This site posed a problem of mixed chemistry: on a largely helical surface, hydrophobic side chains lay among acidic, basic and neutral polar ones. A binder had to cover the greasy parts without burying polar groups that had no partner. The target was a VapC family toxin from a Bacteroidota type II toxin-antitoxin system, and the binder was a nanobody.

Target sequence: MRYTQAHLKNQIDFWKNVFKEIIILSLDETCVDTAVLINANLKRKRKQIDLADLLIASTAVSNNLPLVTLNRKHFDRIDELSILD

Starting nanobody: QVKLEESGGGSVQAGGSLRLSCAASGHISSNALMGWFRQVPGKEREGVARILRIDDNTWYADSVRDRFTISQDNAKNTVYLQMNSLKLEDTAIYYCTLLQPDPNRPGSPIYVWGQGTQVTVSS

Structure prediction before any mutation:
């Protein structure tokens, strides 16, 4: 999951150090395949979610990572996804 | 454990056609996504075509759209890639892929790759 992009006057060095410690995951074709699989299941159950949430969840699932989110209700319908509160 | 076996690769002149087959052995979920990637040695693999088992929805790379057709025979657990109007740029190793839910770990889908089959297009 990639979230942090910030441009602040006195925070440039802080964010450089944060980025050194963050693994940024790209949305590659295997992540997209995972999204197709998840979306097909959600569509069949009539529980579709928006595209951004689907891609976030699919990236986590494809990389065998849990998702940390404040918006559990956006993601709890996804059986393949592990969610950490 | 699912295994994928590709066949149908070979050499063909530019403008020609080939048909690749991929047979899956083992259990295949109705929610399985099958498809093809290709790789030129020294370059990254790229997706070519996908097909969703349950509804036959298909997706293609822009570079092969209108020239390649993916199809499936679910009774044989087999997908096909019909490659028409082949170009020199289509020369690659073609890999069959399968993504499906893991029956032993429902939250962790399984991504399986075949051994690959060579396609060589010459002028």
């Amino acid at each position: 999951m990639r979230y942090t992009q910030a441009h602040l006057k006195n925070q440039i060095d802080f964010w450089k150090n944060v980025f050194k410690e963050i693994i940024i995951l790209s949305l590659d074709e295997t992540c997209v395949d995972t999204a197709v699989l998840i979306n097909a299941n959600l569509k069949r159950k009539r529980k579709q979610i928006d595209l951004a949430d689907l891609l976030i969840a699919s990236t986590a699932v494809s990389n065998n990572l849990p998702l940390v989110t404040l918006n559990r209700k956006h993601f709890d319908r996804i059986d393949e996804l592990s969610i950490l509160d | 454990q699912v295994k994928l076996e590709e066949s149908g690769g070979g050499s063909v002149q530019a403008g020609g056609s080939l048909r690749l087959s991929c047979a899956a052995s083992g259990h295949i979920s109705s929610n399985a996504l099958m498809g093809w990637f290709r790789q030129v040695p020294g370059k990254e693999r790229e997706g070519v075509a996908r097909i969703l088992r349950i509804d036959d929805n298909t997706w293609y790379a822009d570079s092969v759209r209108d020239r390649f057709t993916i199809s499936q025979d679910n009774a044989k657990n087999t997908v096909y890639l019909q490659m028409n109007s082949l170009k020199l740029e289509d020369t690659a190793i073609y890999y069959c892929t399968l993504l499906q839910p893991d029956p032993n770990r429902p939250g962790s889908p399984i991504y399986v790759w075949g051994q690959g089959t060579q396609v060589t297009v010459s002028s």

Numbering runs sequentially along each chain and follows no antibody scheme. All structures and binding outcomes here were computed, and none was measured. Each step mutated the template, the best design so far. The first template was the starting nanobody, which could not be placed reliably on the target.

## Step 1: W59F

W59F, in CDR2, left computed binding about level. The smaller ring was modelled against the target's Val36, but this hydrophobic contact brought no clear benefit, and the template kept Trp59.

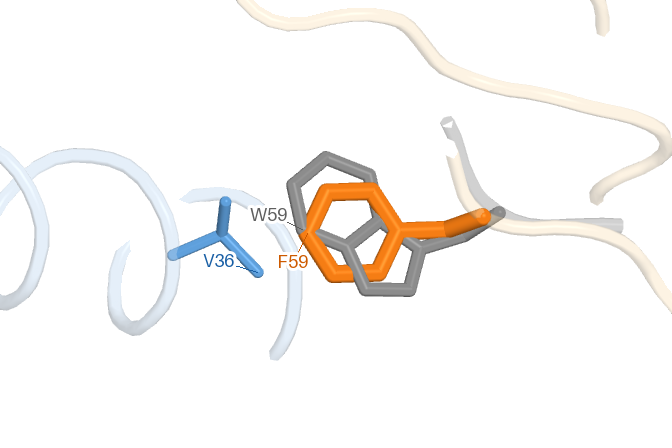
W59F beside the target's Val36, with the old side chain in gray, the new one in orange and target residues in blue. In every panel, a dashed line is a polar contact in that particular model; a bond that most other predictions lack is treated as absent in the text.

## Step 2: Y111I

With Y111I in CDR3, the nanobody was predicted to bind worse. An aromatic ring and its hydroxyl gave way to a branched hydrocarbon, but neither version had a dependable pose to explain the drop. Tyr111 stayed.

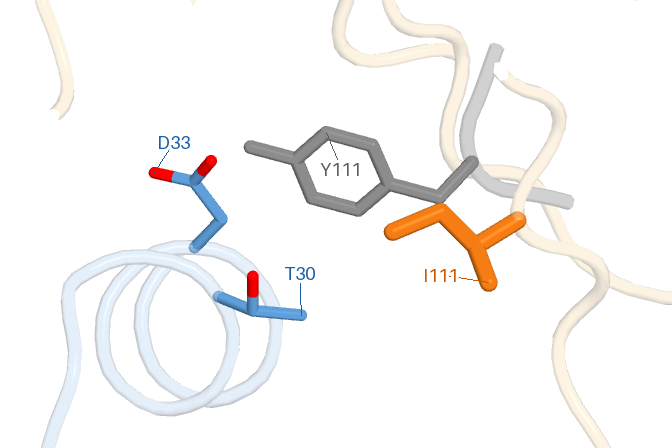
Y111I with the target's Thr30 and Asp33.

## Step 3: L33I and Y111M

Pairing L33I in CDR1 with Y111M sent computed binding down. The placement remained uncertain, so contacts offered no explanation and neither mutation could be singled out. Both were dropped.

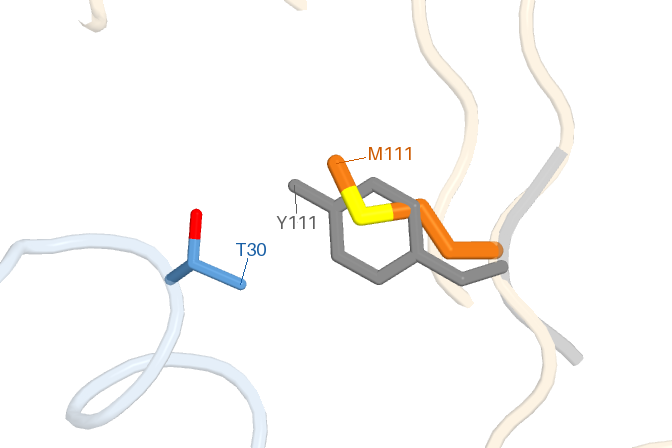
Y111M near the target's Thr30, with the old binder laid onto the new pose.

## Step 4: P101W

P101W, in CDR3, was predicted to bind better and became the template. Where the proline version had no reliable placement, tryptophan lay against the target's Leu37, Ile38, Val61 and Glu80. Its broad indole ring probably anchored the nanobody by covering a hydrophobic patch too wide for proline.

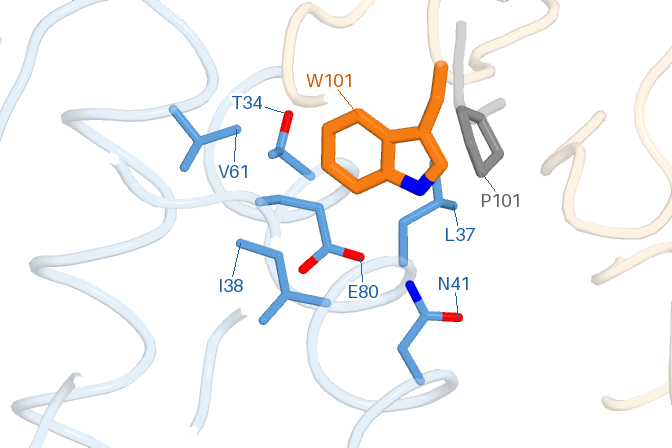
P101W among the target's Thr34, Leu37, Ile38, Asn41, Val61 and Glu80.

## Step 5: R50N

Computed binding fell sharply with R50N in CDR2. Arg50 had formed salt bridges with the target's Glu29 and Asp33, and the variant lost its well-defined pose. Short, neutral asparagine presumably lacked the reach and charge to serve these acids, so arginine was retained.

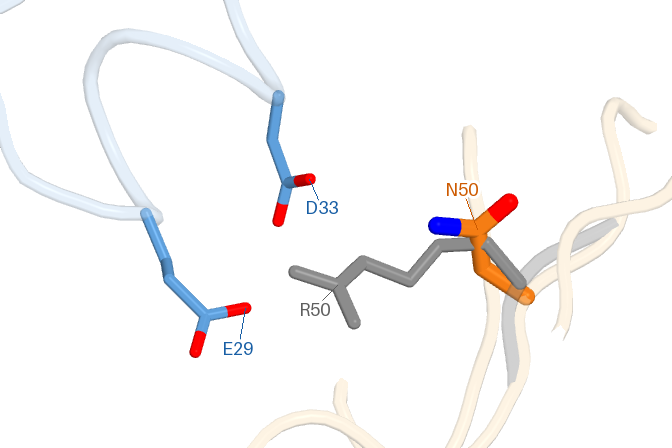
R50N near the target's Glu29 and Asp33, with the variant laid onto the earlier design's pose.

## Step 6: L99F

L99F, in CDR3, raised computed binding and was carried forward. Leucine had rested against the target's Asp33, Thr34 and Leu37; phenylalanine kept these and reached Thr30, suggesting that it covered the helix face more fully. The binder's Asn31 also gained a hydrogen bond to target Asn41, and its Leu52 met target Val36, although its Pro109 eased away from target Val61.

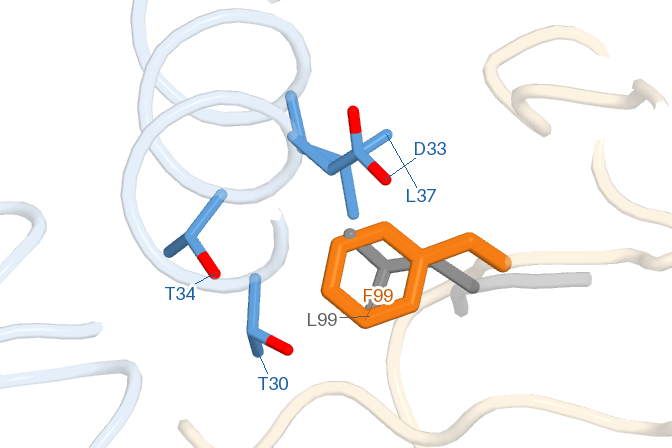
L99F against the target's Thr30, Asp33, Thr34 and Leu37.

## Step 7: F99N

The F99N variant was predicted to bind worse. Asparagine still met the target's Asp33 and Leu37 but gave up Thr30 and Thr34, and the new contacts of the binder's Asn31 and Leu52 disappeared. A small polar group seemed a poor substitute for the ring, and Phe99 remained.

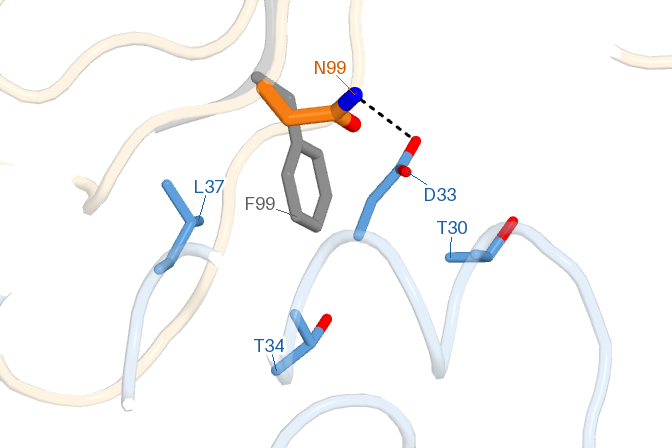
F99N with the target's Thr30, Asp33, Thr34 and Leu37.

## Step 8: G107K

Computed binding went up with G107K in CDR3, and this mutation joined the template. Glycine had only grazed the target's Val61 and Glu80, whereas lysine lay against Glu80. The added surface and a positive charge near an acid may both have helped, though no salt bridge was modelled.

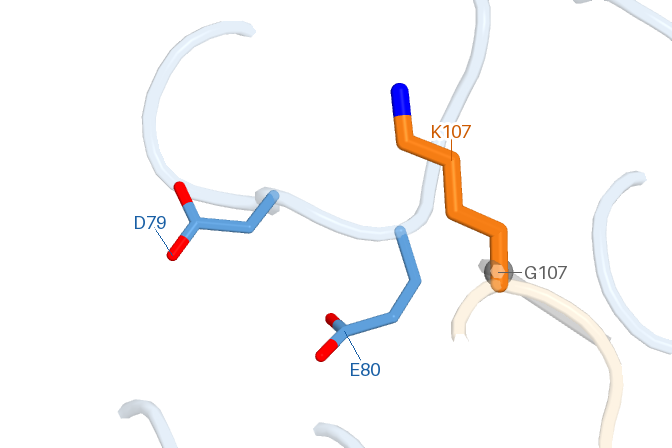
G107K beside the target's Asp79 and Glu80.

## Step 9: R105D

R105D reversed a charge in CDR3 and made little difference to computed binding. Arginine had just brushed the target's Asn64, while aspartate found no lasting partner, and the binder's Ser108 lost its hydrogen bond to Asn64. This edge of the interface apparently contributed little. The template was unchanged.

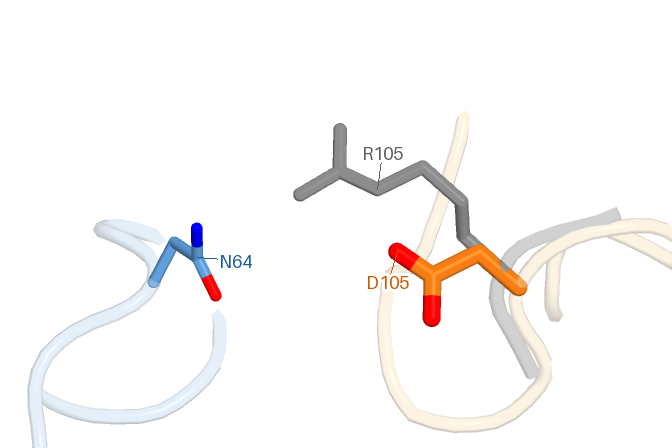
R105D near the target's Asn64.

## Step 10: S30D and W59I

Together, S30D in CDR1 and W59I in CDR2 were predicted to bind better, and both entered the template. Binder position 30 made no persistent contact before or after. Ile59 lightly touched the target's Val32, Asp33 and Val36, where tryptophan had held no stable contact. The binder's Asn31 also settled against target Leu37 and hydrogen-bonded to its backbone. The benefit may have been indirect and could not be assigned to either mutation alone.

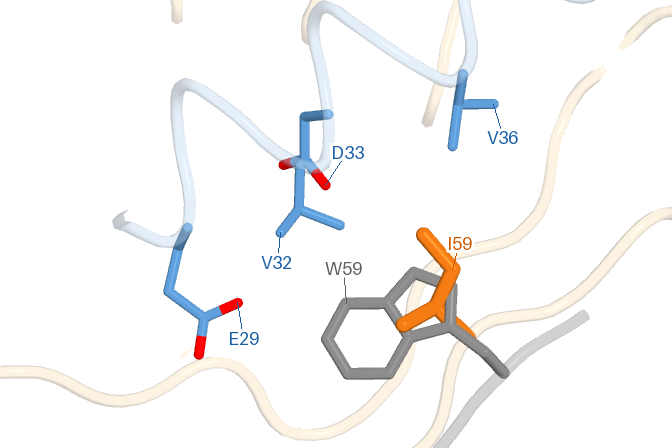
W59I with the target's Glu29, Val32, Asp33 and Val36.

## Step 11: L33F

L33F lowered computed binding. Phenylalanine met the same target residues as leucine, Asp33 and Val36, but the binder's framework Phe37 lost contact with target Glu29, and its Tyr111 no longer lay against target Asp33. The bulkier ring may have nudged its neighbours out of place, and leucine was kept.

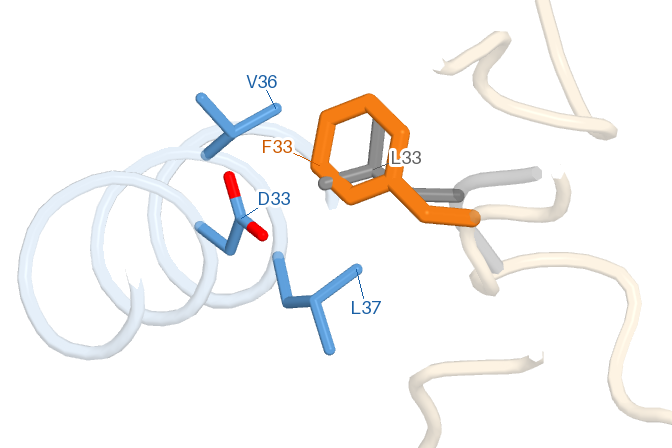
L33F beside the target's Asp33, Val36 and Leu37.

## Step 12: N31M and A32K

The CDR1 pair N31M and A32K was predicted to bind worse and was discarded. Methionine touched the target's Ala40 and Asn41 but forfeited asparagine's hydrogen bonds to Asn41 and the Leu37 backbone. Lys32, like alanine, only skimmed target Leu37, and the binder's Leu33 lost target Val36. The missing hydrogen bonds were a plausible cause, though the lysine could have contributed.

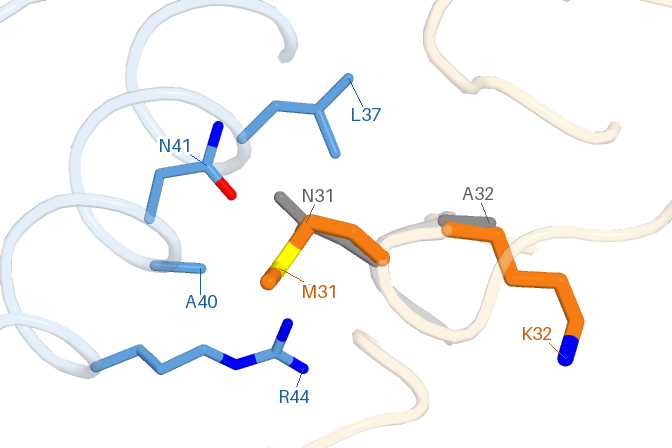
N31M and A32K with the target's Leu37, Ala40, Asn41 and Arg44.

## Step 13: L52F

With L52F in CDR2, computed binding held roughly steady. The ring kept leucine's contact with the target's Val36 and added Ala40, while the binder's Pro109 moved against target Thr34 and Val61. However, the binder's Arg50 traded its salt bridge to target Glu29 for simple packing. Gains and losses may have cancelled, and Leu52 stayed.

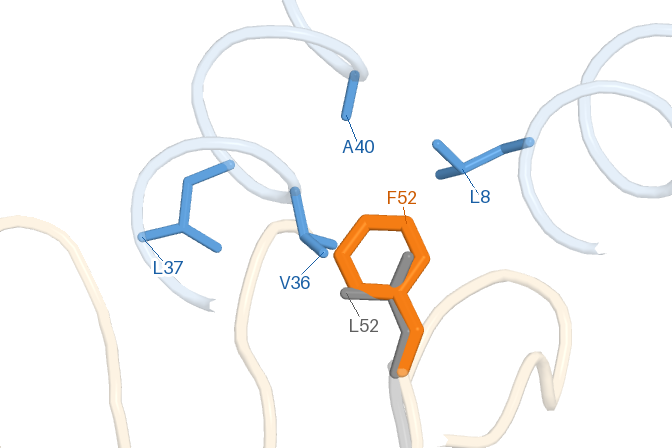
L52F with the target's Leu8, Val36, Leu37 and Ala40, with the old binder laid onto the new pose.

## Step 14: N31L and F99I

Combining N31L with F99I gave a variant predicted to bind far worse. Leu31 reached the target's Ala40, Asn41 and Arg44 but could not supply asparagine's hydrogen bonds. Ile99 retained only target Asp33, losing Thr30, Thr34 and Leu37. Hydrophobicity alone seemed insufficient, although the two effects could not be separated. Neither mutation was kept.

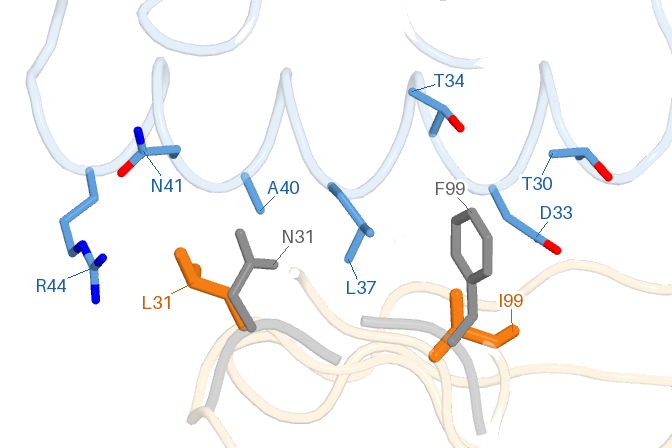
N31L and F99I along the target's Thr30, Asp33, Thr34, Leu37, Ala40, Asn41 and Arg44.

## Step 15: F99S

F99S drove computed binding steeply down. Serine hydrogen-bonded to the target's Asp33 but abandoned Thr30, Thr34 and Leu37, and the binder's Asn31 lost its hold on target Leu37 and Asn41. Even a new hydrogen bond from binder Tyr111 to target Thr34 did not compensate. Phe99 was retained; as step 7 had suggested, its ring probably supported contacts beyond its own.

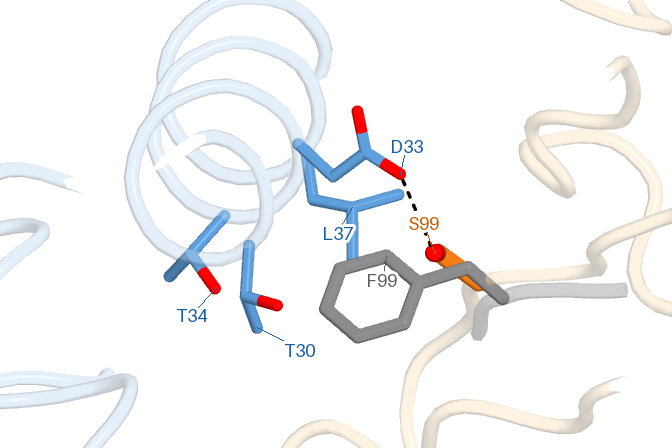
F99S with the target's Thr30, Asp33, Thr34 and Leu37.

## Step 16: S108T and P109M

Computed binding declined with S108T and P109M in CDR3. Threonine, like serine, only brushed the target's Asn64. Methionine pressed against target Thr34, Leu37 and Val61, where proline had lightly touched Thr34, Val61 and Ser62. These closer contacts did not explain the decline, though removing proline may have loosened the loop. The pair was set aside.

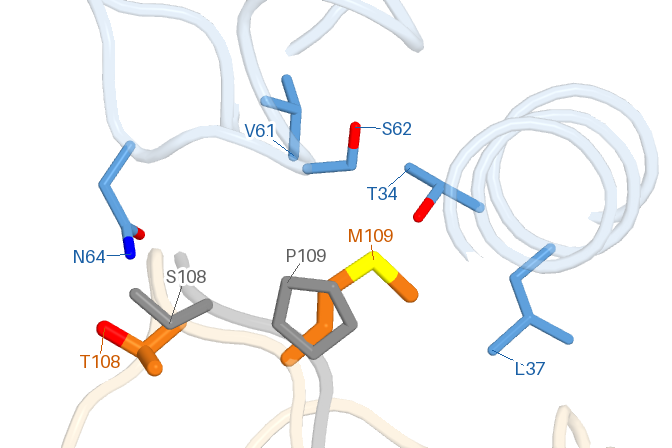
S108T and P109M near the target's Thr34, Leu37, Val61, Ser62 and Asn64.

## Step 17: L33K

L33K was predicted to bind much worse and was not adopted. Leucine had nestled against the target's Asp33 and Val36, but with lysine the nanobody could no longer be placed reliably. A nearby acid did not guarantee a useful salt bridge: burying a charge beside Val36, where binder Arg50 already engaged Asp33, was probably costly.

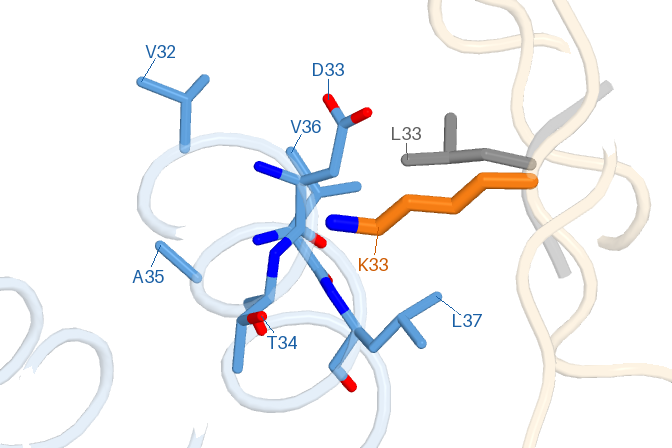
L33K near target residues Val32 through Leu37, with the variant laid onto the earlier design's pose.

## Step 18: Y111L

Y111L brought computed binding down, so tyrosine stayed. It had lain against the target's Thr30 and Asp33 and hydrogen-bonded to Asp33, whereas leucine made no lasting contact. Together with step 2, this suggested that the position needed tyrosine's reach, its hydroxyl or both.

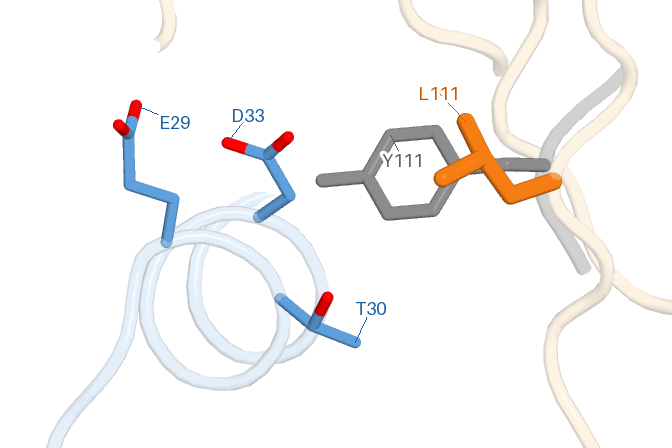
Y111L with the target's Glu29, Thr30 and Asp33.

## What the predictions favored

The best design overall was the template from step 10, carrying S30D, W59I, L99F, P101W and G107K. It was predicted to bind far better than the start, with moderate confidence in the modelled interface.

Final nanobody: QVKLEESGGGSVQAGGSLRLSCAASGHISDNALMGWFRQVPGKEREGVARILRIDDNTIYADSVRDRFTISQDNAKNTVYLQMNSLKLEDTAIYYCTLFQWDPNRPKSPIYVWGQGTQVTVSS

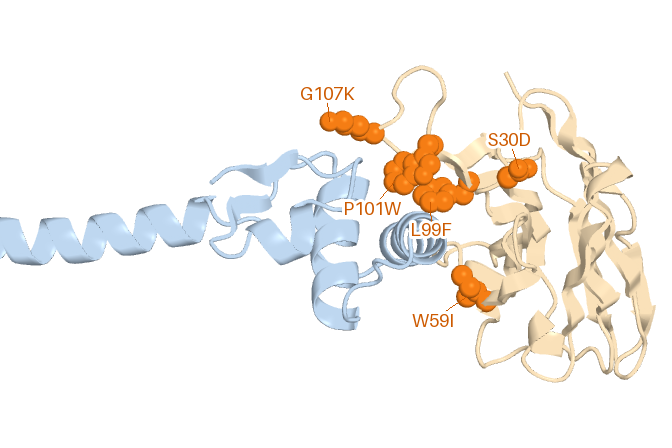
The final complex, with the target in pale blue, the binder in pale orange and side chains that differ from the start as orange spheres.

The predictions favored large aromatic side chains in CDR3: Phe99 across the target's Thr30, Asp33, Thr34 and Leu37, and Trp101 over its Leu37, Ile38, Val61 and Glu80. Target Val36 was suited by the binder's Leu33 and Leu52, with phenylalanine tolerated only at 52.

Around this packing, they favored well-placed polar partners. The binder's Arg50 bridged target Glu29 and Asp33, Tyr111 hydrogen-bonded to Asp33, and Lys107 lay against Glu80. The binder's Asn31 hydrogen-bonded to target Asn41 and the Leu37 backbone, while its framework met Glu29 through Phe37 and the Gly47 backbone.

On the binder, the predictions argued against removing Arg50, shrinking Phe99, putting bulk or positive charge at 33, and making 111 aliphatic. Less firmly, since those mutations came in pairs, they disfavored hydrophobic replacements for Asn31 and changes at 108 and 109. Extra contacts were no guarantee of higher computed binding, particularly when they displaced existing ones.